Student: The target is a PqqD family protein from Methylomarinovum: MNRQQRYHIPDYVLFQQLENETVLLNLEDGYYYGLDDLGTRIWQMLKQGDSLGECLEWILENYEVSPEQAEKDLEALIRHMTEKGLIEPAGS

The starting nanobody, numbered sequentially like the target, is: QVQLVESGGALVQPGGSLRLSCAASGFETFLTPIRWYRQAPGKEREWVAGMNGLLSSTSYEDSVKGRFTISRDDARNTVYLQMNSLKPEDTAVYYCNVRLLREYWGQGTQVTVSS

Modelled complex:
Amino acid sequence: MNRQQRYHIPDYVLFQQLENETVLLNLEDGYYYGLDDLGTRIWQMLKQGDSLGECLEWILENYEVSPEQAEKDLEALIRHMTEKGLIEPAGS
Amino acid sequence: QVQLVESGGALVQPGGSLRLSCAASGFETFLTPIRWYRQAPGKEREWVAGMNGLLSSTSYEDSVKGRFTISRDDARNTVYLQMNSLKPEDTAVYYCNVRLLREYWGQGTQVTVSS
Repeated sequence: MNRQQRYHIPDYVLFQQLENETVLLNLEDGYYYGLDDLGTRIWQMLKQGDSLGECLEWILENYEVSPEQAEKDLEALIRHMTEKGLIEPAGS
Repeated sequence: QVQLVESGGALVQPGGSLRLSCAASGFETFLTPIRWYRQAPGKEREWVAGMNGLLSSTSYEDSVKGRFTISRDDARNTVYLQMNSLKPEDTAVYYCNVRLLREYWGQGTQVTVSS
């Protein structure tokens, strides 16, 4: 994991937050993507320009989870969102 | 368009097992909160189990804890409810549910537990 990596949200990705959950719509593929409360927080941090390292630290501060499991889950989320075109790497 | 289709309901004897499927289209089940409900004849629909995404958090209604397990197959875009040690009081139509722009429900699948 590159902990200094940051991301941006492409213009074709729309979002709406409903309480503690988020619905994303990728206008290019027409699919919806739901995020739970933790996924919503991570997405908000990425949208604000926070790095993966900052996201990881927030998870470890707010959840009872091992650093290894948190990193694995965060990597899976980022890989999935990147593959679906919901986020794109930003320059450092 | 968002669609949910439940399957796998059957007639089984007490103590038996079934696995229900909820096939999704129009949205990705990966990390999306998905819930199972059931409705017995003459009763209100009640929540049974839920699966949140990141950290694979699951939750269950007290009467099914230890007997029911929710899981997800990302490759098939499908959520499952494994039901073990079935009892007559588990008899109901089972529905899966997702909240996106609005609430979406499948048409349900009938589970009947009877000797």

All structures and binding effects here are computed predictions, plausible but unmeasured.

The first design is T32R, in the binder's CDR1. Thr32 rests against target Gly34 and hydrogen-bonds to its backbone. What happens?

Tutor: Predicted binding is reduced, and no reliable complex emerges. Arginine is probably too large to sit so near the target's backbone.

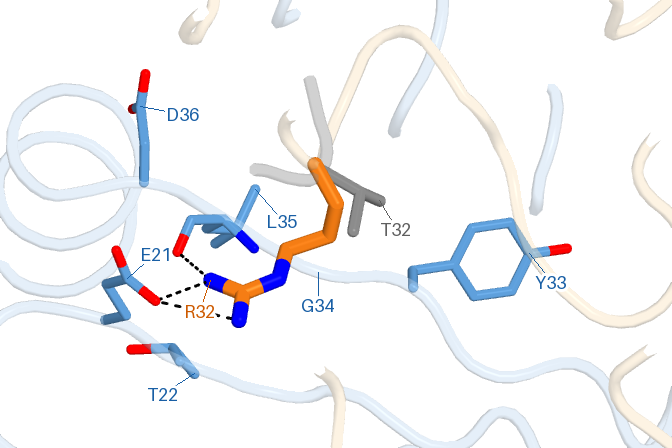
T32R near target Tyr33, Gly34 and Asp36, with the old side chain gray, the new one orange and target residues blue. In every panel, a dashed line is a polar contact in that particular model; some don't hold up in repeat predictions, and the text doesn't count them.

Student: What about L55N in CDR2, where Leu55 touches target Leu38 and Asp73?

Tutor: Computed binding goes down, and the binder's placement becomes uncertain. A polar amide likely makes a poor partner for hydrophobic Leu38.

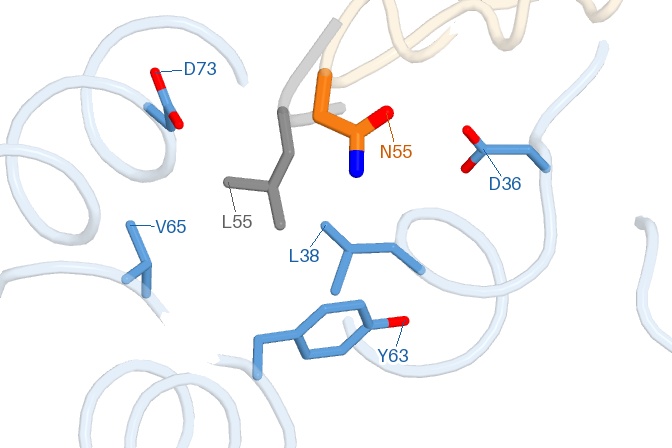
L55N beside target Leu38, Tyr63 and Asp73.

Student: And F30G/T32P/R99G? Besides Thr32, it changes Phe30, which lies against target His80, and CDR3's Arg99, which grazes target Glu19 and Val23.

Tutor: This is a far poorer predicted binder, with no dependable pose. Losing Phe30's ring and Thr32's hydrogen-bond donors could both contribute.

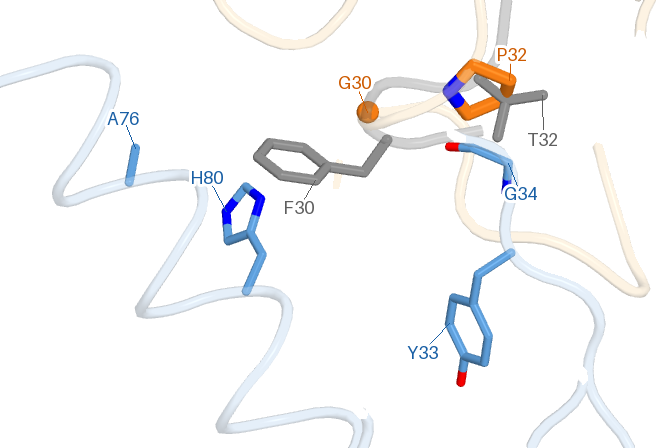
T32P and F30G near target Gly34 and His80.

Student: R35Y/R99F replaces Arg99 along with Arg35, the salt-bridge partner of target Glu21. How does it fare?

Tutor: It is predicted to destabilize the complex. Phe99 reaches target Leu18, but Tyr35 finds no lasting partner, and binder Gly53 loses its hydrogen bond to target Asp36. The new packing may not repay the lost polar contacts.

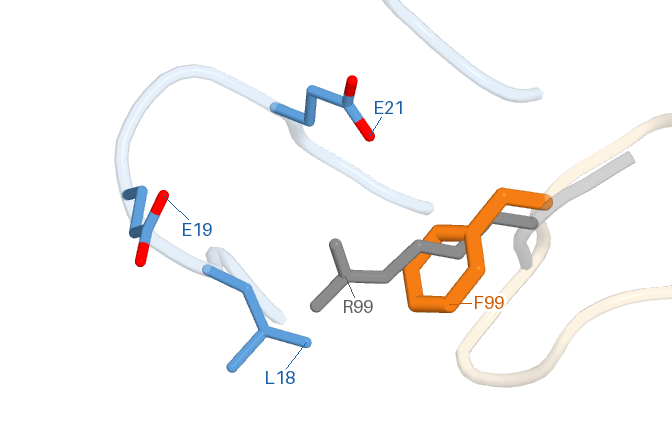
R99F with target Leu18, Glu19 and Glu21.

Student: What does T32D/R99Y do to the threonine on target Gly34 and that lightly engaged arginine?

Tutor: Computed binding falls sharply, and neither new residue can be placed with confidence. Aspartate may put an unpaired charge against the target's backbone, though its effect isn't isolated.

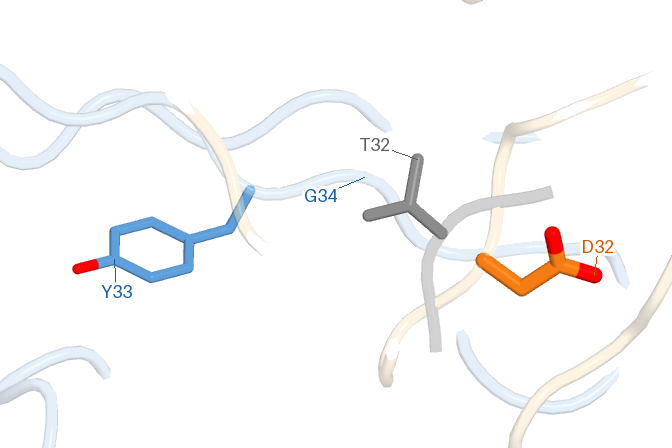
T32D beside target Tyr33 and Gly34.

Student: Next is E28D/L54I. Glu28 touches target Tyr31 and Tyr33, pairs backbones with Tyr32 and forms a salt bridge with Lys84. Leu54 contacts target Leu38, Asp73 and Leu77, and its backbone bonds to Asp36.

Tutor: Predicted binding is greatly improved, and this replaces the starting design as the baseline. Asp28 keeps the backbone pairing and trades the salt bridge for packing and a hydrogen bond with target His80. Ile54 loses the Asp36 bond but sits against target Leu38, Gly39 and Leu77, while binder Phe30 gains target Ala76. The shorter acid and the isoleucine may fit these helices more closely, but neither can be credited alone.

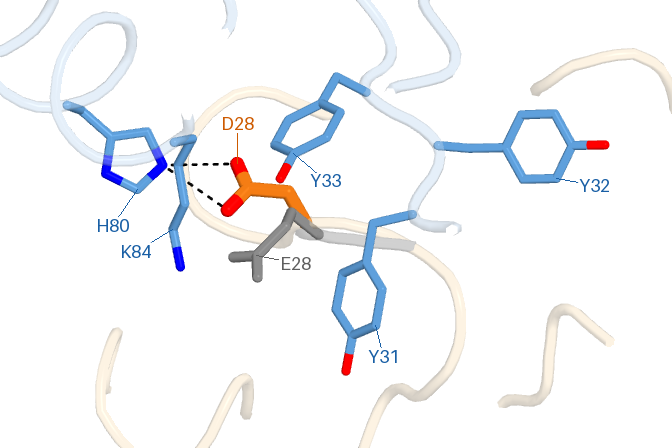
E28D among target Tyr32, Tyr33, His80 and Lys84.

Student: From there, what about L31F/N52D/L55G? On the target, Leu31 touches Tyr33, Leu35 and His80; Asn52 touches Asp36; and Leu55 touches Leu38, Tyr63 and Asp73.

Tutor: It is a poorer predicted binder. Phe31 adds target Leu77 and Met81, but Asp52 brings a negative charge near Asp36, and Gly55 only brushes Asp73. Repulsion and lost packing are plausible causes.

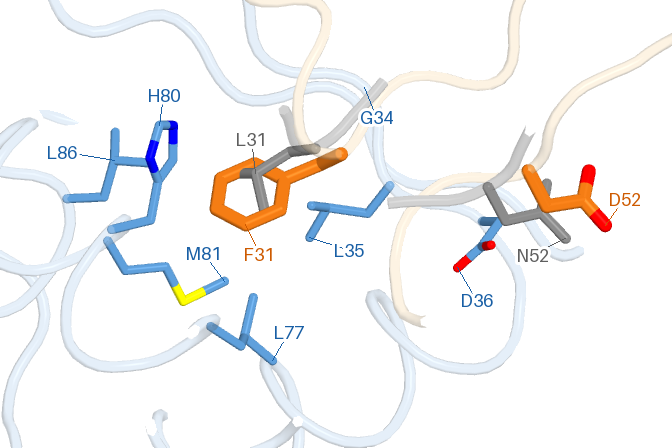
L31F and N52D near target Asp36, Leu77 and Met81.

Student: And R99K, with Arg99 now only skimming target Glu21?

Tutor: Predicted binding is essentially unchanged, so the baseline stays. Lysine keeps the charge and the faint contact, which probably contributes little.

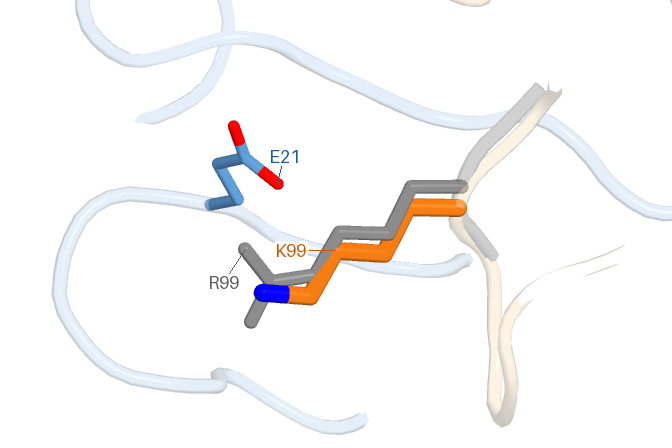
R99K near target Glu21.

Student: F30Y/L55V/L101A alters Phe30 on target Ala76 and His80, Leu55 on the patch around target Leu38, and Leu101 on target Val23 and Tyr32. What follows?

Tutor: Computed binding goes down. Tyr30 keeps His80 but not Ala76, while Val55 and Ala101 scarcely reach the target. Thinner packing at several sites likely adds up.

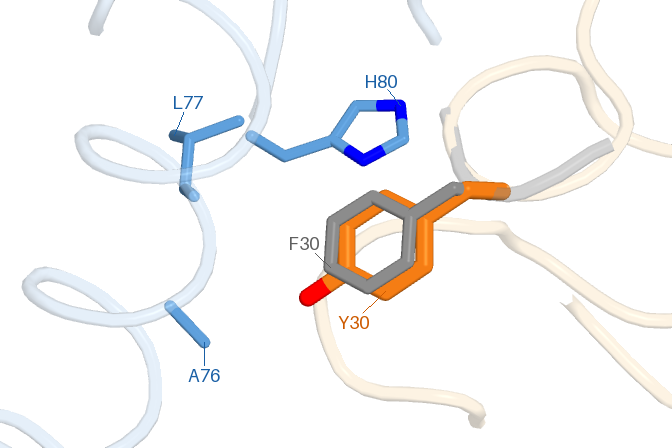
F30Y with target Ala76, Leu77 and His80.

Student: What about D28T? Asp28 bonds to target His80 and the backbone of target Tyr32.

Tutor: It is predicted to destabilize the complex greatly. Thr28 keeps the backbone bond, but both it and binder Leu31 lose contact with His80. That suggests aspartate's hydrogen bond anchors this part of the loop.

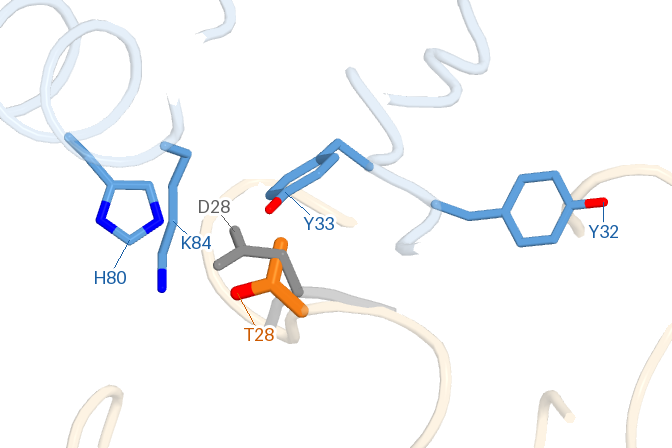
D28T near target Tyr32, Tyr33 and His80.

Student: Then L31F/T32S/L100I? Leu31 lies against target Tyr33, Leu35 and His80, Thr32 bonds to target Gly34 through backbone and side chain, and Leu100 touches target Val23 and Tyr32.

Tutor: Predicted binding is much reduced. Ser32 keeps the bonds but loses the packing on Gly34. Phe31 leaves Leu35 and reaches target Leu77, Met81 and Leu86, while Ile100 keeps the same partners. The missing threonine methyl or the bulky ring may be responsible.

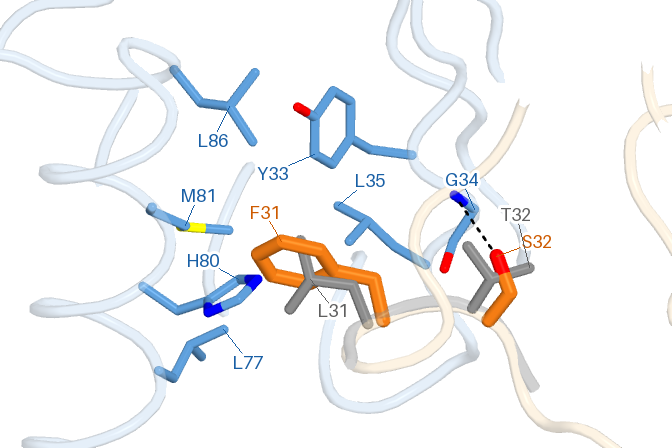
L31F and T32S among target Gly34, Leu35 and Leu77.

Student: How about G26M/T32V/L101H? Gly26 pairs backbones with target Tyr32, Thr32 holds target Gly34, and Leu101 meets target Val23 and Tyr32.

Tutor: The result is a poorer predicted binder. Met26 preserves its backbone bond, but Val32 touches Gly34 without hydrogen bonds, and His101 loses Val23. Valine has threonine's shape without its hydroxyl, a likely part of the cost.

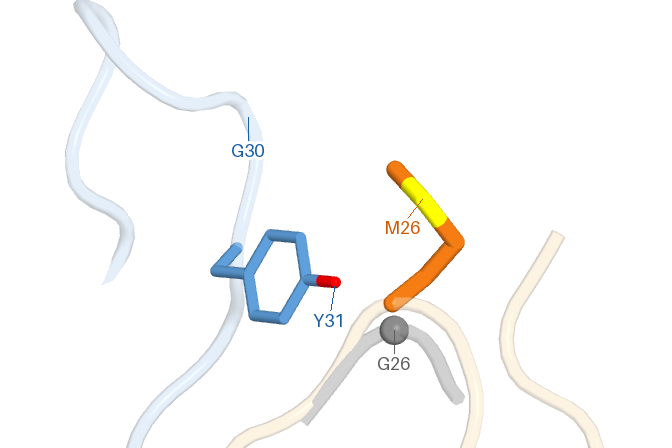
G26M beside target Gly30 and Tyr31.

Student: F30V/L31D/S56R changes two residues that lean on target His80, plus Ser56, which has no consistent partner. What happens?

Tutor: Computed binding drops steeply, leaving no trustworthy pose. Burying a charge at binder position 31 is probably costly, and removing the neighboring ring may add to that.

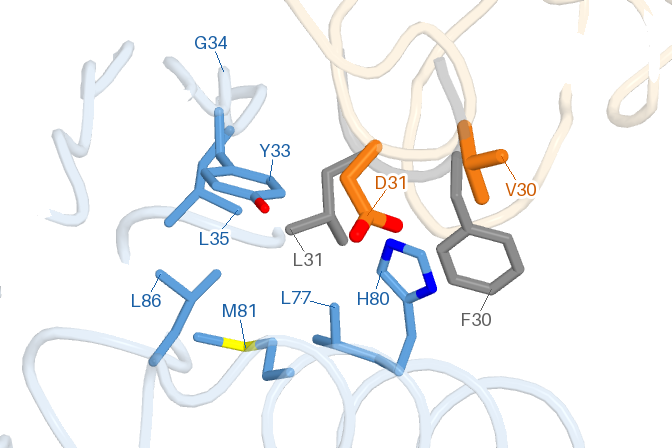
L31D and F30V near target Tyr33, Leu35 and His80.

Student: And F27W, where Phe27 rests on target Tyr32?

Tutor: Predicted binding is improved, and Trp27 joins the baseline. Its partner is still Tyr32, so the larger ring may simply cover that tyrosine better.

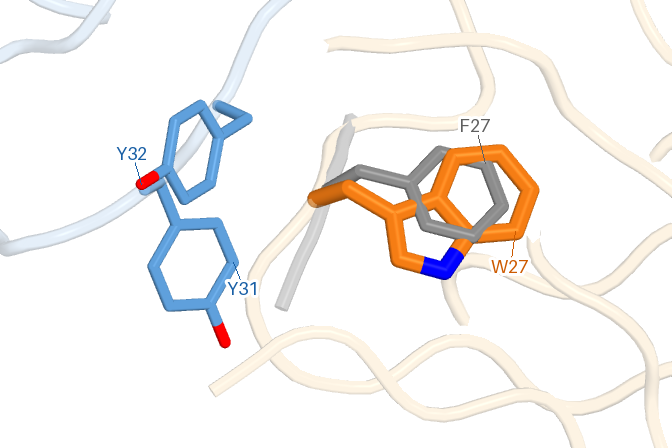
F27W with target Tyr31 and Tyr32.

Student: In this baseline, Arg99 forms a salt bridge with target Glu21. What does R99V do?

Tutor: Computed binding holds about level, and the edit isn't kept. Val99 makes no persistent contact, so the bridge seems dispensable, perhaps because water competes for both charges.

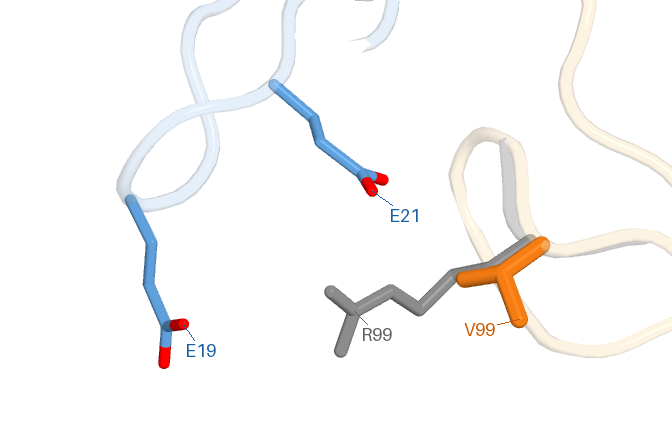
R99V near target Glu19 and Glu21.

Student: What about P33Q/G53Y? Pro33 sits against target Asp36, which Gly53 just brushes.

Tutor: It is a much poorer predicted binder. Those contacts look similar afterward, but binder Thr32 loses its backbone pairing with target Gly34. Proline's rigidity or glycine's freedom to turn may be needed to shape the loops.

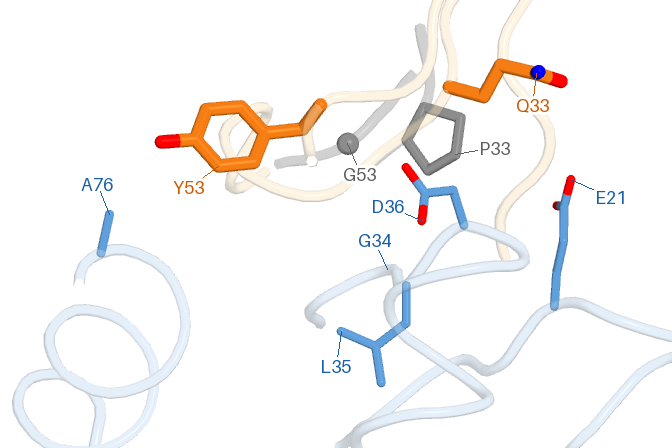
P33Q and G53Y around target Gly34 and Asp36.

Student: And T32P/I54G, with Thr32 bonded to target Gly34 and Ile54 against target Leu38 and Leu77?

Tutor: Predicted binding is greatly reduced, with no convincing arrangement of the complex. Proline has neither a backbone NH nor a hydroxyl, and glycine has no side chain, so both footholds probably disappear.

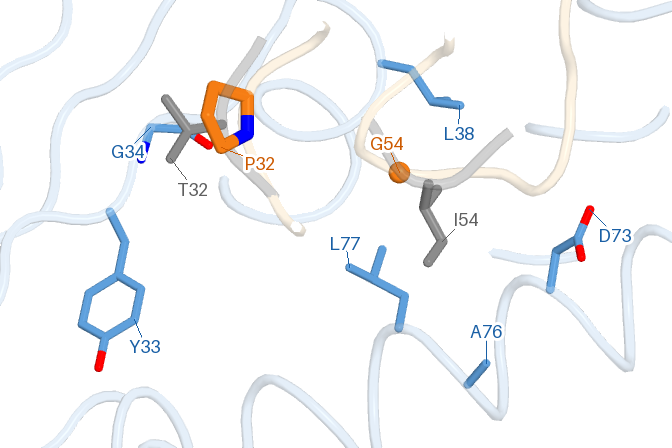
I54G and T32P near target Gly34, Leu38 and Leu77.

Student: How does L55F fare? Leu55 contacts target Leu38, Tyr63 and Asp73.

Tutor: Predicted binding is about the same, and leucine stays. Phe55 exchanges Tyr63 for target Ile59 and keeps the others, suggesting that either large hydrophobic side chain serves.

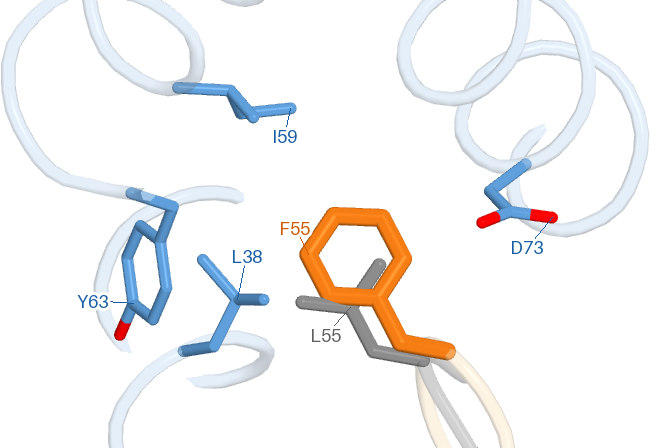
L55F among target Leu38, Ile59, Tyr63 and Asp73.

Student: What about G26R/L31V/R99M? Gly26 pairs with target Tyr32, Leu31 touches target Tyr33, Leu35 and His80, and Arg99 bridges to target Glu21.

Tutor: Computed binding goes up, and all three edits are kept. Arg26 retains the backbone bond, Val31 keeps Tyr33 and Leu35 but not His80, and Met99 hardly reaches Glu21. These contacts don't explain the gain or single out an edit.

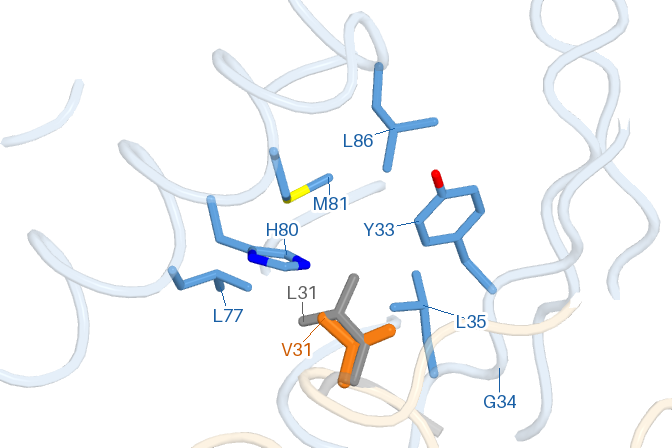
L31V near target Tyr33, Leu35 and His80.

Student: Which design is best overall?

Tutor: The one carrying G26R/F27W/E28D/L31V/L54I/R99M. It is a far better predicted binder than the start, with a confidently modelled interface: QVQLVESGGALVQPGGSLRLSCAASRWDTFVTPIRWYRQAPGKEREWVAGMNGILSSTSYEDSVKGRFTISRDDARNTVYLQMNSLKPEDTAVYYCNVMLLREYWGQGTQVTVSS

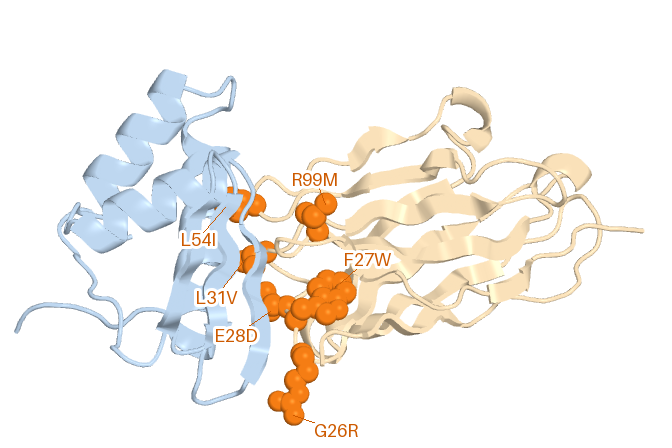
The whole final complex, with the target pale blue, the binder pale orange and side chains that differ from the start as orange spheres.

Student: So what does this target want from a binder?

Tutor: The predictions favor a CDR1 that follows the target's strand, with binder positions 26 and 28 bonding to the backbone of target Tyr32, and position 32 to target Gly34. Threonine suits position 32, offering both a hydroxyl and a methyl; every design replacing it fares worse. They also favor tryptophan at 27 over target Tyr32, aspartate at 28 and phenylalanine at 30 against target His80, and a modest aliphatic residue at 31.

On either side, they favor hydrophobic packing: isoleucine at 54 and leucine or phenylalanine at 55 around target Leu38, and leucines at 100 and 101 on target Val23. Binder position 99 tolerates several side chains.

They argue against a small or polar residue at 55. On the weaker evidence of combined edits, they also disfavor acids at 31 or 52, a ring at 31, trimming 30, 54 or 101, and replacing the binder's Pro33, Arg35 or Gly53.